# Mutations in a nanobody designed against a Cetobacterium glutaredoxin

A loop cysteine, the first of the closely spaced pair typical of glutaredoxins, marked the binding site on the target, a glutaredoxin family protein from Cetobacterium. All structures and changes in binding described here were computational predictions, not measurements.

Target sequence: MKIILFTLPTCKYCIPAKELLNDRKDIKIINLESHEELAIKYGIRSVPTLIEERCNEFKSYVGLDQIQEFIKKNTYSKPCCKDN

Starting nanobody: DVQLVESGGGLVQPGGSLRLSCAASGDTIDNFSFGWYRQAPGKQRELVATIESDGSTNYADSVKGRFTISRDNAKNTVYLQMNSLRPEDTAVYYCNAEKDLEPSLARFYWGQGTLVTVSS

In silico complex, binder last:
């Protein structure tokens, strides 16, 4: 399972999003300005957007309010859930 | 939906000037913020200048005093005036628009880019 926060450098709400997740070392932060292909892959049209991806399926948390809902779940990055 | 079309790129000698335009369609730009980004060959895309809906601007250190971002809401267009151009300003320049949506996110849009080449 991968957890990715997508941002842009100009985005006002992206600073608080990073601060809310600052203690999460399992979350990768990707700026979208050089990653349009990822925006297309995950259907991202707004920032900040957090993507929780598991075995080629994903869930989106769009904006600060939904990112706070993700934090309440207390979910952490894990290997893909294929059996081993 | 919003579409952004850049224009005004071209070949210019060092010390020259160009003005880039970013024409928006599909919505009025009154409540949008804009940024100009550039991507040189083999490099990451970088932010160059921003202009907020209230007209506030910010610039990358590499372009301060040489570049000016402006907006004309009546023409639905944002501009980048580039003066004292240098070879290192050679890049594809992209327009970005962001519209703040309540309560806490911004919807973004990109143009397709316009090429600026600064060469003697």
């Amino acid at each position: 399972m991968k957890i990715i926060l997508f941002t842009l450098p100009t985005c006002k709400y992206c600073i608080p999003a990073k601060e809310l997740l600052n203690d999460r070392k399992d979350i990768k932060i990707i700026n979208l300005e050089s990653h349009e292909e990822l925006a297309i892959k995950y259907g991202i049209r707004s920032v900040p957007t957090l993507i929780e991806e598991r075995c080629n399926e994903f869930k989106s948390y769009v904006g600060l309010d939904q990112i706070q809902e993700f934090i309440k779940k207390n979910t952490y990055s894990k290997p893909c859930c294929k059996d081993n | 939906d919003v579409q952004l079309v850049e224009s005004g790129g071209g070949l210019v000698q060092p010390g020259g000037s160009l003005r880039l335009s970013c024409a928006a369609s599909g919505d009025t730009i009154d409540n949008f913020s804009f940024g100009w980004y550039r991507q040189a060959p083999g490099k990451q895309r970088e932010l160059v200048a921003t202009i907020e809906s209230d007209g506030s601007t910010n610039y990358a250190d590499s372009v301060k005093g040489r570049f000016t971002i402006s907006r004309d809401n009546a023409k639905n267009t944002v501009y980048l005036q580039m003066n004292s151009l240098r070879p290192e300003d050679t890049a594809v320049y992209y327009c970005n628009a962001e519209k703040d949506l309540e309560p806490s996110l911004a919807r973004f849009y990109w143009g397709q880019g316009t090429l600026v080449t600064v060469s003697s």

Both chains were numbered sequentially, without an antibody numbering scheme. Every mutation fell in the binder's CDR3 loop, and each trial was compared with the parent sequence, the best design up to that point.

## Trial 1

The mutations were P to M at position 103 and A to P at position 106. P103 had grazed target Y13 and D65, and A106 had formed a backbone hydrogen bond with target V47. Here the pair sharply lowered predicted binding and was discarded. The variant could not be placed reliably on the target. Proline lacks an amide hydrogen and may have disrupted the pairing with V47, although neither mutation was tested alone.

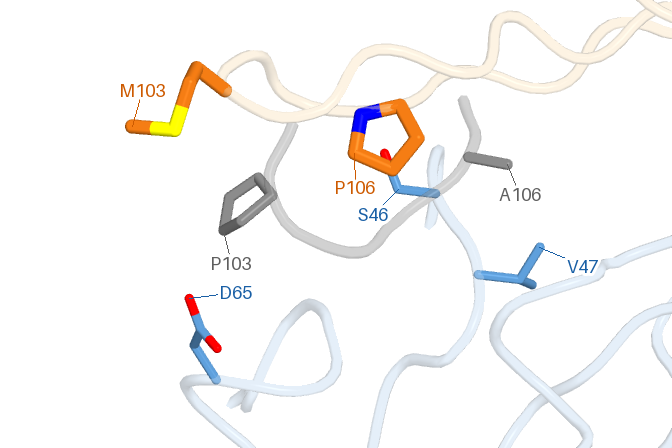
A to P at position 106 and P to M at position 103, overlaid on the parent's pose near target S46, V47 and D65, with old side chains gray, new ones orange and target residues blue. Dashes in these pictures mark polar contacts in a single prediction; a bond that most other predictions lack is treated as absent in the text.

## Trial 2

The mutation was L to G at position 105, where leucine had rested against target V62 and G63. The computed verdict was a roughly equivalent binder, and the parent sequence stayed. Glycine only brushed target Y13, V47 and P48, while binder E98 gained contact with target C11. Leucine's packing apparently contributed little, or its loss was offset.

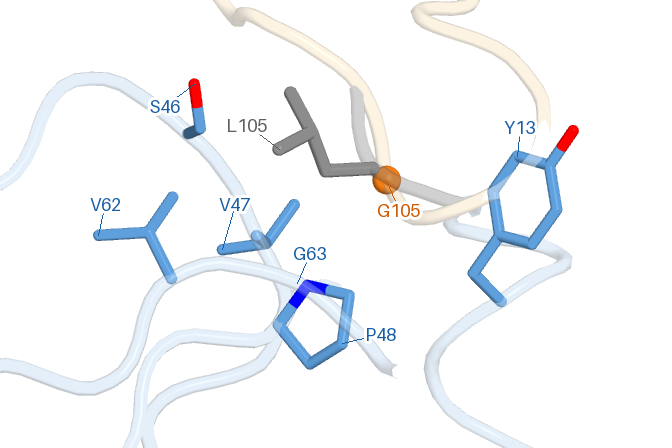
L to G at position 105, with target Y13, V62 and G63.

## Trial 3

The mutation was N to S at position 96, which had lightly touched target L8 and T10. According to the model, it likely diminished binding, and it was dropped. Serine kept no consistent contact with the target. It may have been too short to reach T10, though so faint an original contact hardly explained the loss.

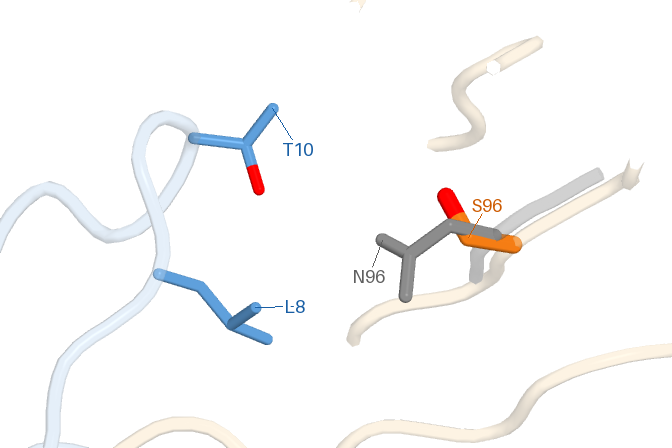
N to S at position 96, with target L8 and T10.

## Trial 4

The mutations were S to G at position 104 and L to A at position 105. S104 had lain against target L64 and hydrogen-bonded to it through the backbone, while L105 had contacted target V62 and G63. Relative to the parent sequence, predicted affinity rose, and both mutations were carried forward. G104 kept the backbone bond, and A105 skimmed the nearby surface. No new strong contact accounted for the gain, but smaller residues may have let the loop settle more easily.

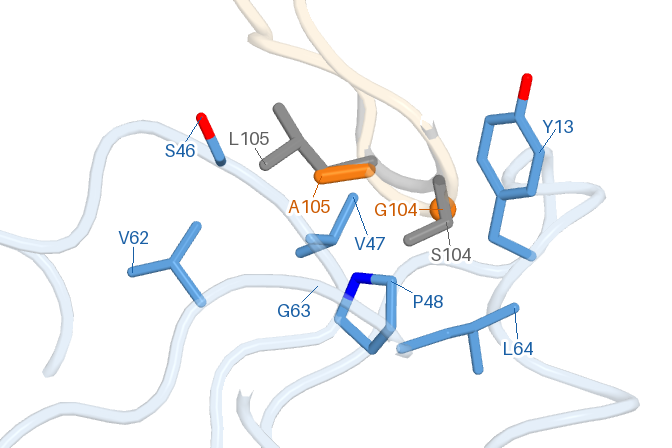
S to G at position 104 and L to A at position 105, with target V62, G63 and L64.

## Trial 5

The mutations were A to G at position 106 and F to V at position 108. A106 had paired with the backbone of target V47. F108 had nestled among target L8, L32, I44, R45, S46 and V47, with a backbone bond to that R45. Here the pair weakened modelled binding and was not kept. Both backbone bonds survived, but valine's packing reached only L8, S46 and V47. A less well filled hydrophobic pocket was a plausible cause, though added flexibility at 106 could have contributed.

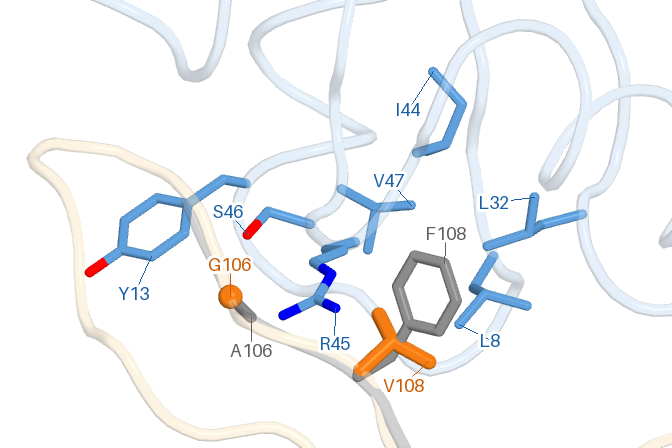
F to V at position 108 and A to G at position 106, with target L8, L32, I44 and V47.

## Trial 6

The mutations were G to R at position 104, which had a backbone bond to target L64, and A to Y at position 105, which had skimmed the surface around target V62. The predicted verdict was an impaired binder, so the parent sequence stood. R104 kept its bond, packed against target Y13 and L64, and formed a salt bridge with target D65. Y105 met target S46 and V62. However, binder D100 lost a hydrogen bond to Y13, suggesting that the added bulk disturbed the loop.

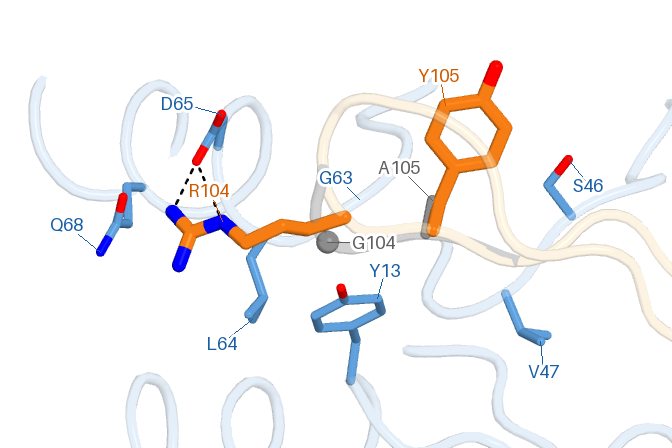
G to R at position 104 and A to Y at position 105, with target Y13, S46, L64 and D65.

## Trial 7

The mutations were E to M at position 102 and R to G at position 107. E102 had grazed target V62, and R107 had lain against target R45 despite their shared positive charge. The model indicated that binding likely declined, and both were set aside. M102 made no lasting contact, and G107 only brushed target R45 and S46. Lost packing or a looser backbone may have outweighed any relief of repulsion.

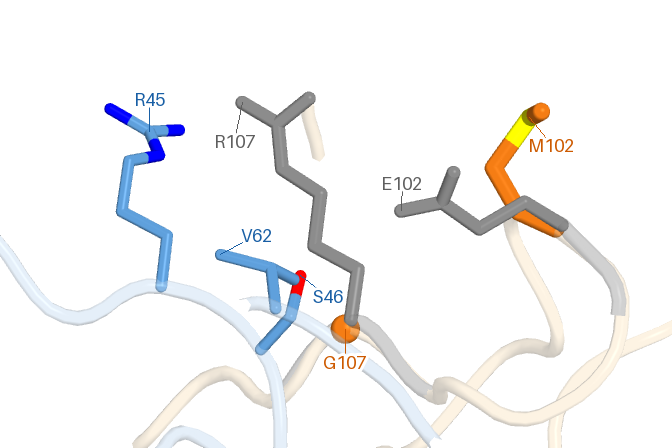
R to G at position 107 and E to M at position 102, with target R45, S46 and V62.

## Trial 8

The mutations were G to M at position 104, the backbone partner of target L64, and R to W at position 107, beside target R45. Compared with the parent sequence, expected affinity fell steeply, and the variant was abandoned. The prediction yielded no dependable binding arrangement. Either large side chain might have crowded the interface, but no contacts were available to show this.

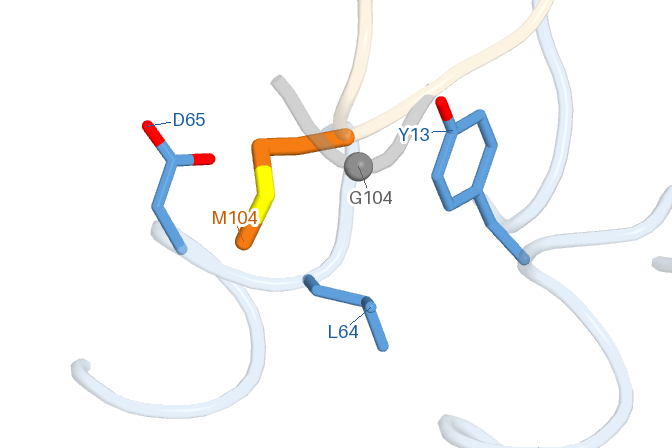
G to M at position 104, with target Y13, L64 and D65.

## Trial 9

The mutation was E to D at position 98, where glutamate had both packed against and hydrogen-bonded to target T10. Here the mutation greatly reduced predicted binding and was rejected. Aspartate kept the hydrogen bond, and binder N96 gained one to T10. Yet both position 98 and binder L47 stopped packing against T10, and binder R45 lost its bond to the backbone of target E33. The shorter side chain probably offered too little nonpolar surface while bringing its charge closer to the main chain.

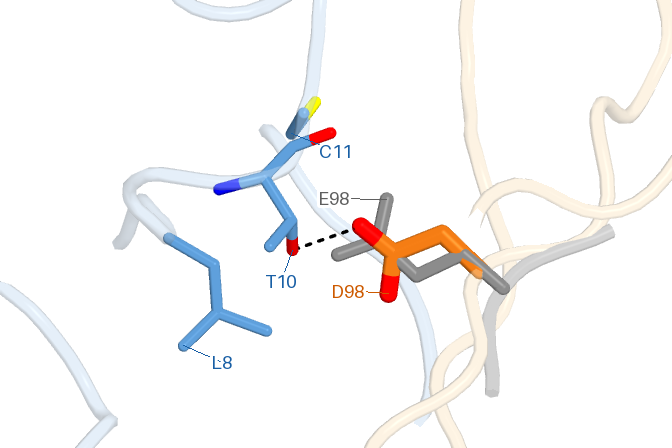
E to D at position 98, with target L8, T10 and C11.

## Trial 10

The mutation was P to G at position 103, which had made only glancing contact with target L64 and D65. The computed verdict was an improved binder, which became the parent sequence. G103 formed backbone hydrogen bonds with L64 and D65, and binder A106 now packed against target Y13. Glycine's freedom of rotation probably let the loop align with the start of this target helix, where exposed amide groups can accept a partner.

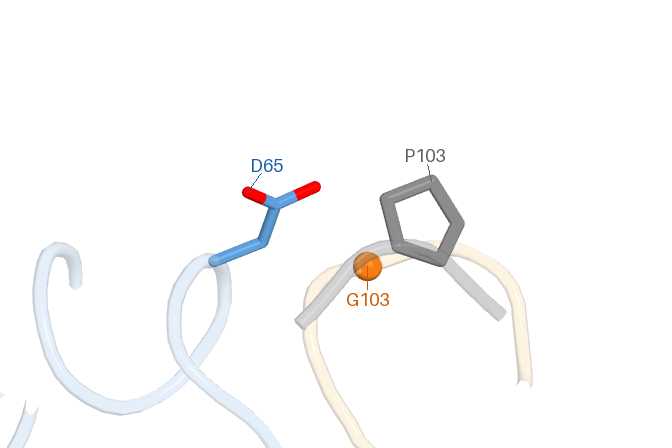
P to G at position 103, with target D65.

## Trial 11

The mutations were N to Y at position 96 and E to N at position 98. N96 had lightly touched target L8 and T10, while E98 had bonded to T10 and packed against it and target C11. By the model's account, the pair likely weakened binding, and it was not adopted. Y96 packed against L8 and T10 and bonded to T10, but N98 scarcely reached T10. Binder R45 also lost its hold on target E33, although binder Y37 gained a bond there. The tyrosine apparently did not make up for these losses.

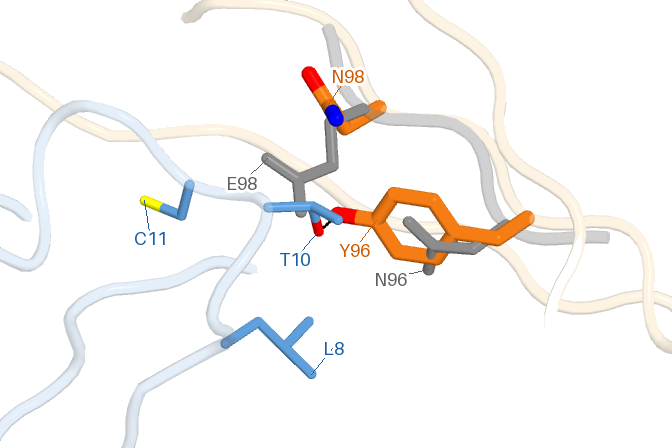
N to Y at position 96 and E to N at position 98, with target L8, T10 and C11.

## Trial 12

The mutation was F to S at position 108, whose ring had occupied the pocket lined by target L8, L32, I44 and V47. Against the parent sequence, predicted affinity dropped substantially, so phenylalanine was retained. Serine preserved only the backbone bond to target R45, and binder R45 lost its bond to target E33. This single mutation implicated the phenylalanine side chain directly, most likely because a small polar residue left the hydrophobic pocket empty.

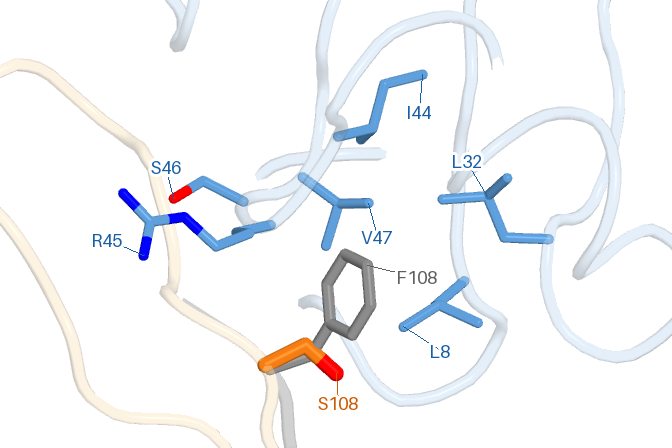
F to S at position 108, with target L8, L32, I44 and V47.

## Trial 13

The mutations were N to E at position 96, at the edge of target L8 and T10, and A to Y at position 106, which had touched target Y13 and paired with target V47. Here the pair kept modelled binding about steady, and the parent sequence remained. E96 hydrogen-bonded to T10, while Y106 kept the backbone bond and spread across target C11, K12 and Y13. Binder D100 lost its salt bridge with K12, so gains and losses may have cancelled.

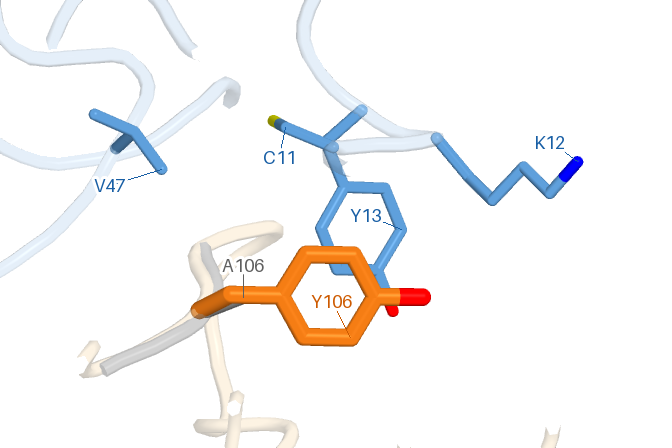
A to Y at position 106, with target C11, K12, Y13 and V47.

## Trial 14

The mutations were E to L at position 98 and A to M at position 105. E98 had contacted target T10 and C11, with a hydrogen bond to T10, and A105 had skimmed target S46, V62, G63 and their neighbours. The predicted verdict was an improved binder, and both mutations entered the parent sequence. L98 packed against T10 and C11 without the bond, M105 settled against S46, V62 and G63, and binder Q44 gained a bond to target S34. Leucine may have preserved packing without burying a charge, and flexible methionine may have suited its surface, but their contributions were not separated.

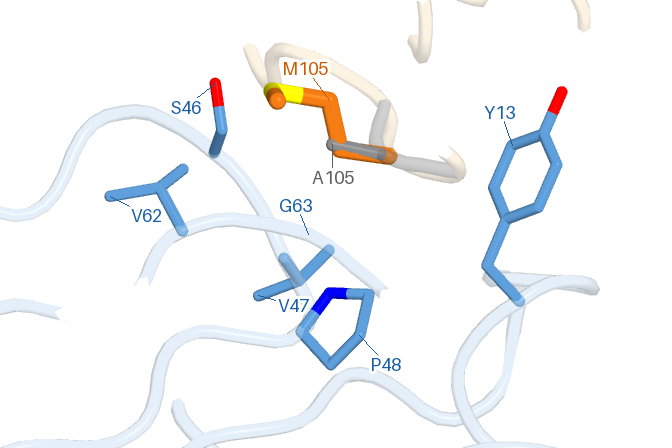
A to M at position 105, with target S46, V62 and G63.

## Trial 15

The mutations were R to Q at position 107, near the like-charged target R45, and F to N at position 108, in the hydrophobic pocket. The model suggested that binding likely decreased, and neither was kept. Q107 only grazed target R45 and S46. N108 retained the backbone bond but packed against target L8 alone. Poor filling of the pocket probably outweighed any benefit of removing the charge.

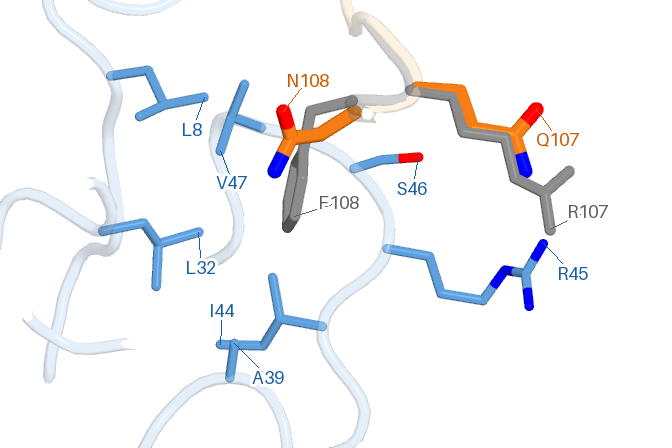
F to N at position 108 and R to Q at position 107, with target L8, L32, I44 and R45.

## Trial 16

The mutations were G to N at position 103, which had paired with the backbone of target L64 and D65, and F to Q at position 108, again in the pocket. Relative to the parent sequence, computed affinity was much lower, and the variant was discarded. N103 lost the D65 bond, and Q108 packed only against target L8 and R45. Binder Y37, Q44 and D100 also lost hydrogen bonds to the target. Both mutations plausibly contributed to this wider loosening.

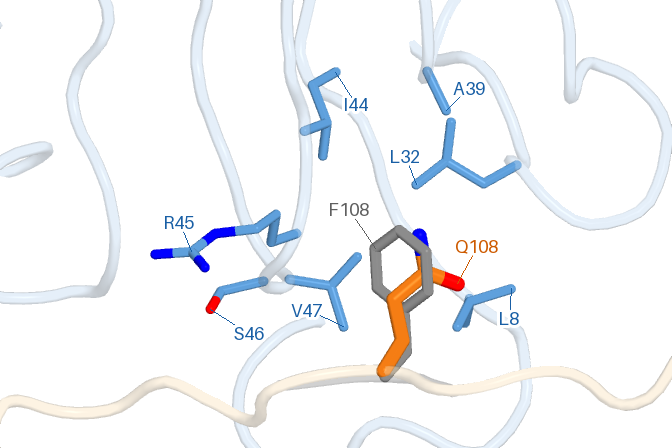
F to Q at position 108, with target L8, L32, I44 and R45.

## The resulting design

The best design came from trial 14 and carried L98, G103, G104 and M105. It was predicted to bind far better than the starting nanobody, with a confidently modelled interface.

Final sequence: DVQLVESGGGLVQPGGSLRLSCAASGDTIDNFSFGWYRQAPGKQRELVATIESDGSTNYADSVKGRFTISRDNAKNTVYLQMNSLRPEDTAVYYCNALKDLEGGMARFYWGQGTLVTVSS

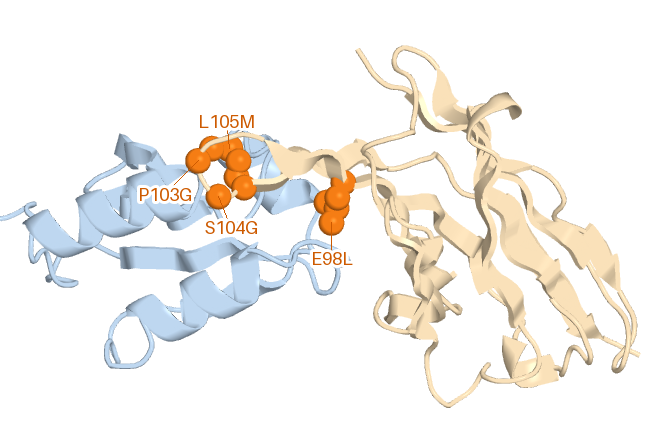
The final complex, with the target pale blue, the binder pale orange and side chains that differ from the start as orange spheres.

## What the predictions favored

The predictions favored a large hydrophobic residue at binder position 108, where phenylalanine filled the pocket formed by target L8, L32, I44 and V47. Every variant with a smaller or polar replacement fared worse. At position 98, they favored enough nonpolar surface to pack against target T10 and C11, as leucine or glutamate provided, over the shorter polar residues.

Backbone pairing carried much of the remaining interface, joining binder positions 103 and 104 to target L64 and D65, 106 to target V47, and 108 to target R45. Glycine was favored at 103 and, on evidence from paired mutations, at 104. Position 105 was more tolerant, with methionine in the best design. Around this core, binder N96 bonded to target T10, binder D100 engaged target K12 and Y13, and the nanobody framework met target T10, E33 and S34.

The predictions argued against serine at 96 and, less conclusively, against bulk at 103 and 104 or proline at 106. No variant that replaced binder R107 improved predicted binding, despite the nearby like charge, although that position was never changed alone.